# Mutating a nanobody against a bacterial acylphosphatase

The binder, a nanobody, covered a patch of the acylphosphatase from Dependentiae bacterium where a helix lay beside a loop and the edge of a sheet. The helix was rich in acidic side chains, whereas the strands offered hydrophobic ones and exposed backbone. All structures and effects on binding described here were computed, and none was measured.

Target sequence: MKKCLKIMFSGDIPENFLKKSVQKYAQDLEIEGTAQHISSDQGVKIIACGLIETVEELLDVIHKEAAKIGIEDIQIEPFIKEKDYRGVFRIIE

Starting nanobody: DVQLQASGGGSVQAGGSLRLSCVASQNISDIYAIGWYRQVPGSQRERVALILPRSIDYAGSVEGRFTISRDNAKNSIYLQMNNLKPEDSAVYYCRALLYRTYWGQGTQVTVSS

This is the structural model for those sequences.
Amino acid sequence: MKKCLKIMFSGDIPENFLKKSVQKYAQDLEIEGTAQHISSDQGVKIIACGLIETVEELLDVIHKEAAKIGIEDIQIEPFIKEKDYRGVFRIIE
Amino acid sequence: DVQLQASGGGSVQAGGSLRLSCVASQNISDIYAIGWYRQVPGSQRERVALILPRSIDYAGSVEGRFTISRDNAKNSIYLQMNNLKPEDSAVYYCRALLYRTYWGQGTQVTVSS
Repeated sequence: MKKCLKIMFSGDIPENFLKKSVQKYAQDLEIEGTAQHISSDQGVKIIACGLIETVEELLDVIHKEAAKIGIEDIQIEPFIKEKDYRGVFRIIE
Repeated sequence: DVQLQASGGGSVQAGGSLRLSCVASQNISDIYAIGWYRQVPGSQRERVALILPRSIDYAGSVEGRFTISRDNAKNSIYLQMNNLKPEDSAVYYCRALLYRTYWGQGTQVTVSS
């Protein structure tokens, strides 16, 4: 069973956080979607779509990785997939 | 919206135990994260124990002494705090993450020497 989530948080986020702490794990879990920095809020937006078990595992990783950099306030929102991510997870510059 | 009611705080001597409870106003079985945070005046809230979708995560300072548990039938989570130390004194807050973060009111824990 597949699920799509929008995951957002803000704070002092290192520039390499999305690559090292999100993209790597999402690719290993075969999750498709995107991650991007949101300059207006000094935050990130992560779109993750995949099997419910793998998306839940990515959520565990994201909670733990965000906690390492002092971020505990994360927003999660289910959504209906409107874009074709072509089976890949990438960082949007 | 989810309402969270924390209770069970109080004063104890070092080495003692307390059990915190948090009751949610609705079903908690499908939450993305639920657990306990604490705050000392002048500091940021810090994570104590968190039930995640596929794991349980404890702060290193409480691991082995504190145990988080869940009773879905009562829409409640608990924090069993054993071998309490003066540095555990803080206001303890329960937190639930569904679509957004919900916080309960704090309950004071005071541990004296």

Residues were numbered sequentially along each chain, without an antibody numbering scheme. The binder's CDR2 loop lay on the target helix, CDR3 ran beside target residues Glu72 to Ile76, and CDR1 reached the hydrophobic side chains. Each candidate carried mutations in the binder and was compared with the parent, the best design up to that point.

(1) The first candidate carried p.Pro53Ile + p.Thr101Val. Pro53 in CDR2 had rested against target Glu56, and Thr101 in CDR3 had hydrogen-bonded to target Asp73. The interface was predicted to bind far better, and this candidate became the parent. Ile53 added packing on target Leu59 and a backbone hydrogen bond to Asp60, while Val101 lay against Asp73. Elsewhere, binder Arg95 gained a hydrogen bond to target His63, and binder Tyr37 lost one to Glu72. Unlike proline, isoleucine has a backbone NH to donate, which may have helped, although the comparison did not separate the mutations.

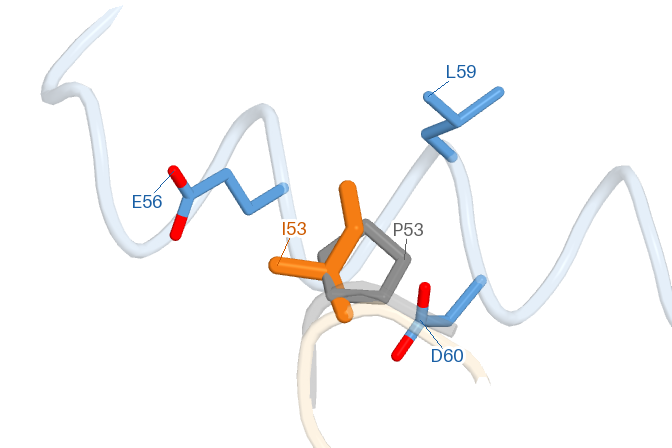
The p.Pro53Ile site with target Glu56, Leu59 and Asp60, showing the old side chain in gray, the new one in orange and the target's residues in blue. Throughout, dashed lines are the polar contacts of just the one model drawn; the description keeps to bonds found in a majority of the models.

(2) In p.Leu50Gln + p.Tyr99Ile, the CDR2 leucine had grazed target His63, while the CDR3 tyrosine had paired backbone to backbone with target Ile76 and leaned on Pro78. These mutations were expected to lower affinity sharply. Gln50 found no stable partner, and Ile99 kept the backbone bond but lost Pro78. Either substitution could have been responsible.

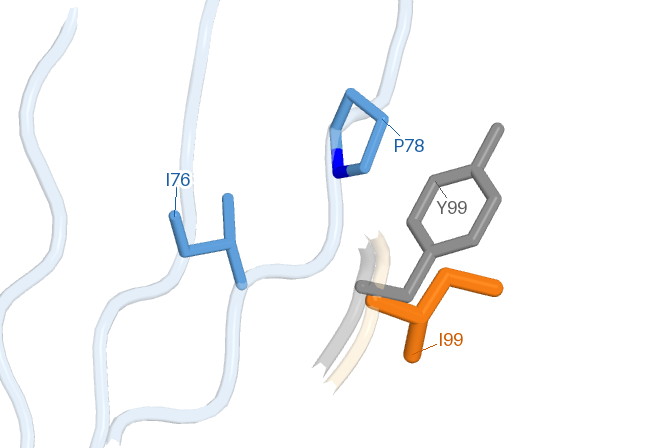
The p.Tyr99Ile site with target Ile76 and Pro78.

(3) Next came p.Tyr32Phe + p.Arg54Ile. Tyr32 in CDR1 had packed on target Leu59 and Ile76. Arg54 in CDR2 had lain along target Glu53, Glu56 and Glu57, with a salt bridge to Glu56 and a backbone bond to Asp60. The model expected binding to fall steeply and could not place the binder reliably. Removing a positive charge from beside the acidic helix was a plausible cause, though the lost tyrosine hydroxyl might also have mattered.

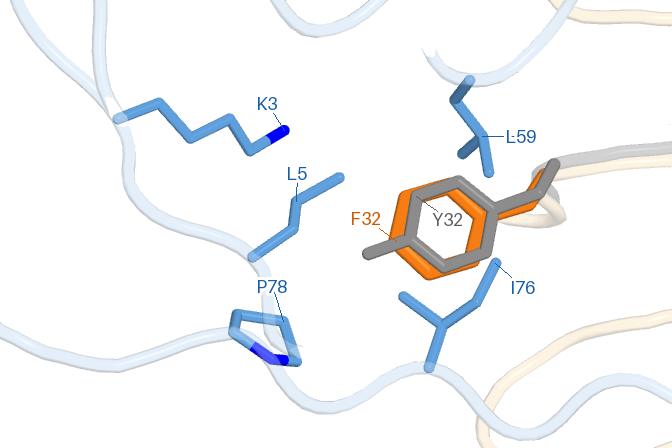
The p.Tyr32Phe site with target Lys3, Leu5, Leu59, Ile76 and Pro78.

(4) The pair p.Leu52Tyr + p.Leu98Val replaced a CDR2 leucine seated on target Asp60, His63 and Lys64 and a CDR3 leucine that only brushed target Ile76. This variant was predicted to bind better and became the parent. Both new residues kept the same partners. Binder Tyr37 regained its hydrogen bond to target Glu72, and binder Ile53 now also packed on Asp60, although some peripheral contacts disappeared. A broad ring with a polar tip may have suited the charged helix, but Val98 could have contributed.

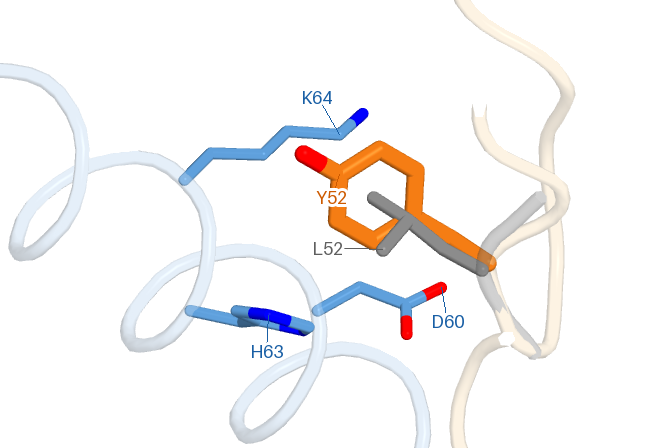
The p.Leu52Tyr site with target Asp60, His63 and Lys64.

(5) The mutation p.Tyr99Leu altered the residue whose backbone bonded to target Ile76. It was expected to lower affinity greatly, and no dependable pose emerged. Leucine can make the same backbone bond, so the contacts did not explain the loss.

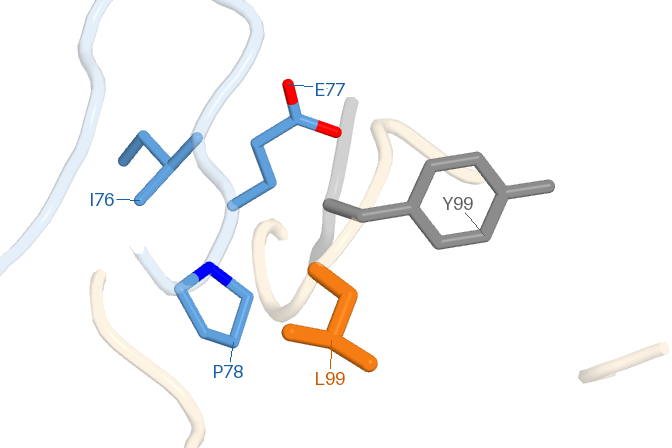
The p.Tyr99Leu site with target Ile76, Glu77 and Pro78.

(6) In p.Ser55Thr + p.Arg95Asn, the CDR2 serine had hydrogen-bonded to target Lys64. The CDR3 arginine had bonded to target His63 and held Glu72 by both its backbone and its charge. Predicted binding fell steeply. The binder shifted, Thr55 bonded to target Glu56 instead, Asn95 had no lasting contact, and binder Tyr37 released Glu72. Short, neutral asparagine probably could not replace arginine's network, though the threonine was not tested alone.

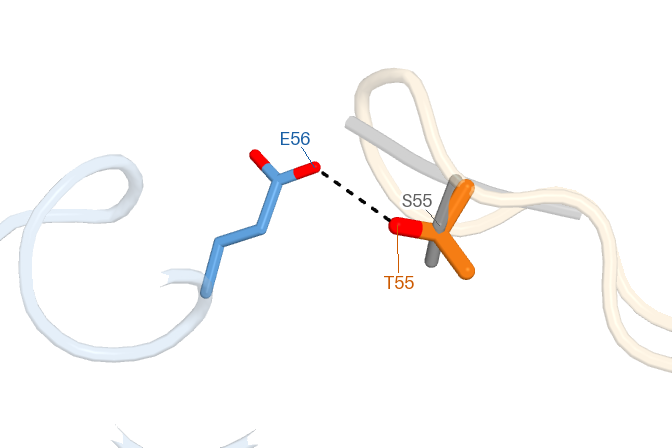
The p.Ser55Thr site with target Glu56, with the parent laid onto the new pose.

(7) With p.Tyr99Asn, the tyrosine that paired with the backbone of target Ile76 gave way to a small polar residue. The interface was predicted to bind better, and the candidate became the parent. Asn99 kept that bond and added no contact. Asparagine readily adopts turn conformations, so it may have supported the loop's shape better than tyrosine, leucine or isoleucine.

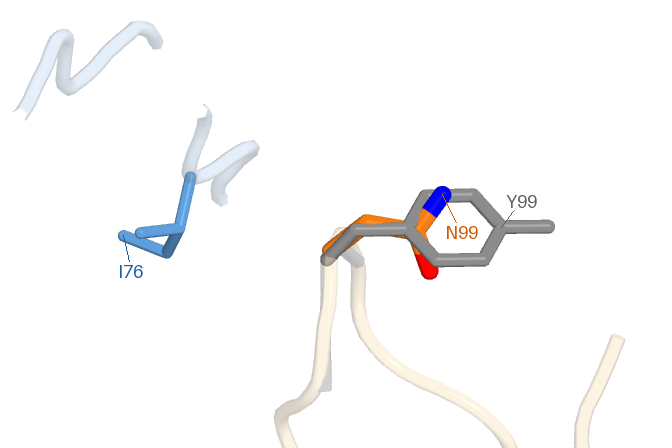
The p.Tyr99Asn site with target Ile76.

(8) The reversion p.Ile53Pro removed a residue that packed on target Glu56, Leu59 and Asp60 and bonded through its backbone to Asp60. It was expected to lower affinity markedly, and the binder's placement became uncertain. This single mutation showed that isoleucine mattered in its own right, probably through its packing and its free backbone NH.

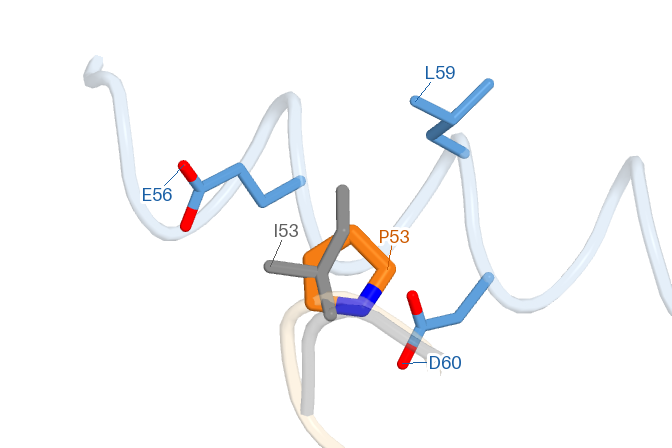
The p.Ile53Pro site with target Glu56, Leu59 and Asp60.

(9) The mutation p.Tyr52His exchanged the ring lying on target Asp60, His63 and Lys64 for a smaller one. The model expected a large fall in binding and gave no reliable pose. Histidine perhaps offered less hydrophobic surface than either tyrosine or the original leucine.

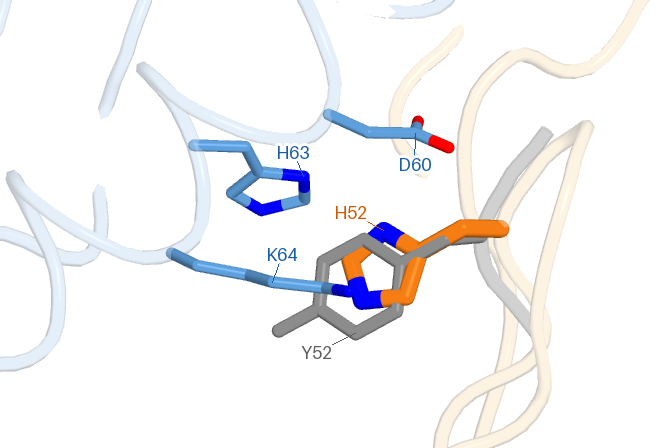
The p.Tyr52His site with target Asp60, His63 and Lys64, with the variant laid onto the parent's pose.

(10) In p.Arg54Asn, the arginine had lain against target Glu56 and Glu57, with a backbone bond to Asp60. The variant was predicted to bind far worse. It adopted a different pose, in which Asn54 had no consistent partner. The acidic helix seemed to favor a long, positive side chain, which neither asparagine nor the earlier isoleucine supplied.

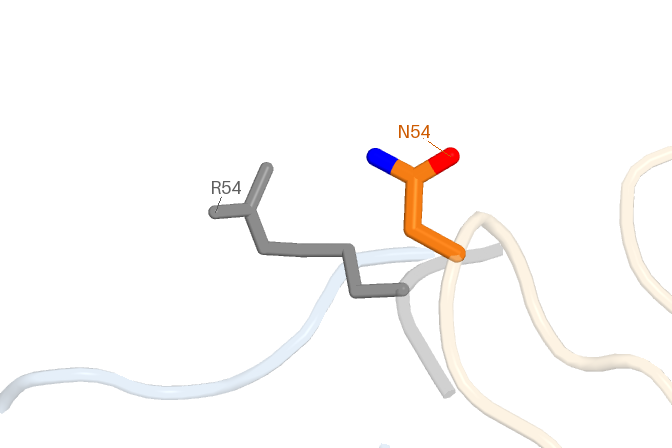
The p.Arg54Asn site, with the parent laid onto the new pose and no target residue near enough to be drawn.

(11) The pair p.Tyr52Phe + p.Leu97Met changed the tyrosine on target Asp60, His63 and Lys64 and a CDR3 leucine nestled against target His63, Ile74 and Ile76. It was expected to lower affinity severely, and no convincing complex formed. The missing hydroxyl or methionine's greater flexibility could have been at fault, although leucine had served at position 52 without a hydroxyl.

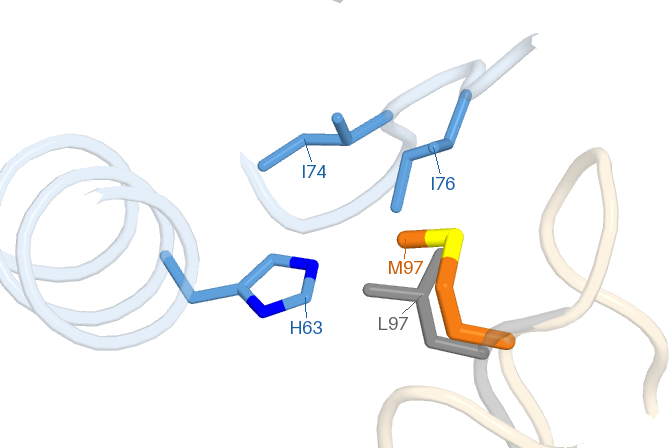
The p.Leu97Met site with target His63, Ile74 and Ile76.

(12) In p.Asp57Tyr + p.Arg100Pro, the CDR2 aspartate had formed a salt bridge with target Lys64, and the CDR3 arginine had lightly touched target Ile74 and Gln75. Predicted binding dropped far, leaving the pose unresolved. Tyrosine removed a complementary charge, and proline may have distorted CDR3.

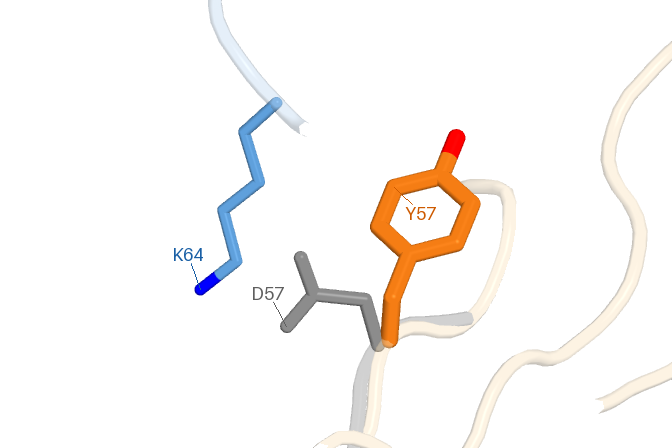
The p.Asp57Tyr site with target Lys64, with the variant laid onto the parent's pose.

(13) The candidate p.Leu50Gln + p.Arg95Tyr replaced the leucine at the fringe of target His63 and the arginine bonded to His63 and Glu72. Its interface was predicted to bind far worse and could not be modelled with confidence. Tyrosine, like asparagine, lacked the charge to pair with Glu72, but Gln50 had also appeared in an earlier weakened candidate.

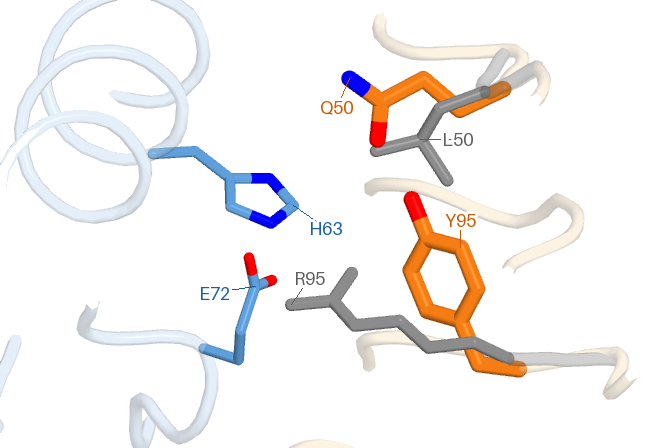
The p.Leu50Gln + p.Arg95Tyr sites with target His63 and Glu72, with the variant laid onto the parent's pose.

(14) The double reversion p.Ile53Pro + p.Asn99Tyr altered residues whose backbones bonded to target Asp60 and Ile76, respectively. It was expected to lower affinity greatly, and the binder found no settled position. This agreed with the single mutations, which had favored isoleucine and asparagine at these sites.

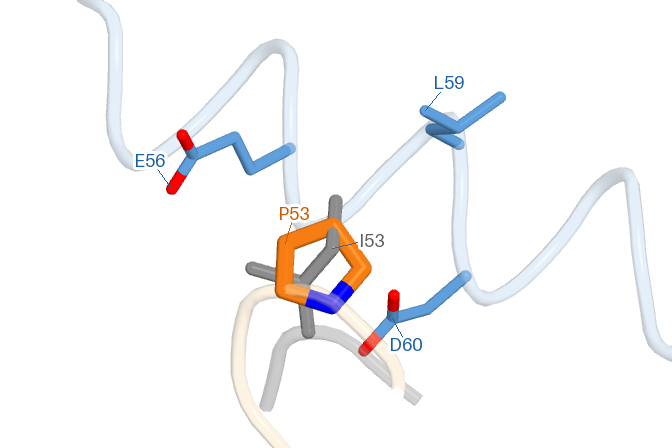
The p.Ile53Pro site with target Glu56, Leu59 and Asp60.

(15) With p.Tyr52Gln, a flexible amide replaced the ring on target Asp60, His63 and Lys64. The model expected binding to fall sharply and produced no trustworthy pose. As with histidine, hydrogen-bonding ability apparently could not make up for lost hydrophobic packing.

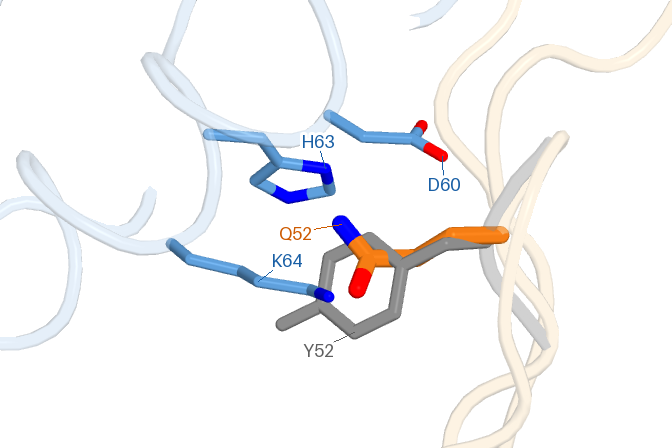
The p.Tyr52Gln site with target Asp60, His63 and Lys64, with the variant laid onto the parent's pose.

(16) The mutation p.Asp57Ile changed the binder's salt-bridge partner for target Lys64. The interface was predicted to bind far worse. Ile57 only skimmed target Asp60 and Lys64. Together with the earlier tyrosine, this suggested that hydrophobic bulk was a poor substitute for negative charge here.

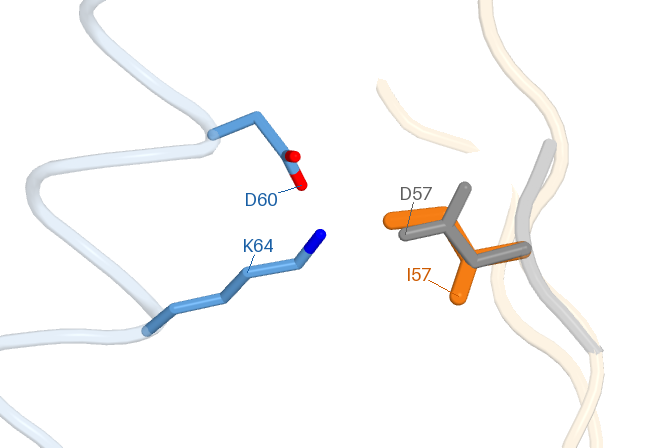
The p.Asp57Ile site with target Asp60 and Lys64, with the parent laid onto the new pose.

(17) In p.Leu50Phe + p.Tyr52Asp, the leucine had barely reached target His63, and the tyrosine had covered Asp60, His63 and Lys64. The pair was expected to lower affinity steeply, and the pose was indeterminate. Aspartate may have lost packing and repelled target Asp60, while phenylalanine may have crowded its neighbors.

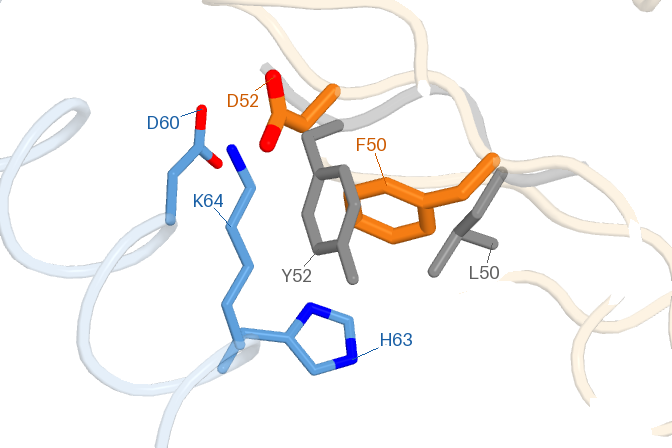
The p.Leu50Phe + p.Tyr52Asp sites with target Asp60, His63 and Lys64, with the variant laid onto the parent's pose.

(18) The pair p.Tyr32Pro + p.Asn99Leu replaced the ring on target Leu59 and Ile76 and the asparagine paired with the Ile76 backbone. Predicted binding fell heavily, with no secure placement of the binder. Leu99 had already fared poorly alone, and proline probably also gave up the ring's hydrophobic contacts.

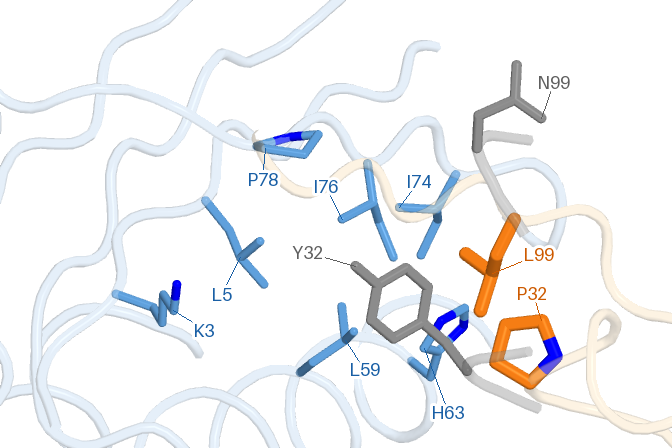
The p.Tyr32Pro + p.Asn99Leu sites with nearby target residues, including Leu59, Ile76 and Pro78.

Candidate 7 was the best design overall. It carried p.Leu52Tyr + p.Pro53Ile + p.Leu98Val + p.Tyr99Asn + p.Thr101Val and was predicted to bind far better than the starting nanobody, through a confidently modelled interface.

Final nanobody: DVQLQASGGGSVQAGGSLRLSCVASQNISDIYAIGWYRQVPGSQRERVALIYIRSIDYAGSVEGRFTISRDNAKNSIYLQMNNLKPEDSAVYYCRALVNRVYWGQGTQVTVSS

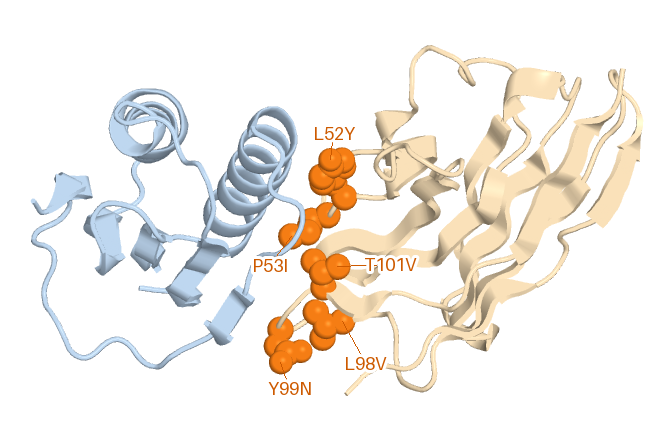
The whole final complex, with the target in pale blue, the binder in pale orange and the side chains that differ from the start as orange spheres.

Against the target helix, the predictions favored a CDR2 that combined packing with complementary charge. Binder Tyr52 covered Asp60, His63 and Lys64, and Ile53 supplied a hydrophobic side chain and a backbone bond to Asp60. Long, positive Arg54 faced the target glutamates, while negative Asp57 met Lys64. Single mutations supported each of these choices.

Along the target loop and strand, the predictions favored a small polar asparagine at binder position 99, its backbone paired with Ile76. The best design also kept binder Arg95 and Tyr37 on target Glu72, Ser55 on Lys64, and Tyr32 and Leu97 on the hydrophobic patch around Ile76, although none of these was tested alone. The changes to avoid, according to the predictions, were proline at binder position 53, smaller polar residues at 52, loss of charge at 54, 57 and probably 95, and aliphatic side chains such as leucine at 99.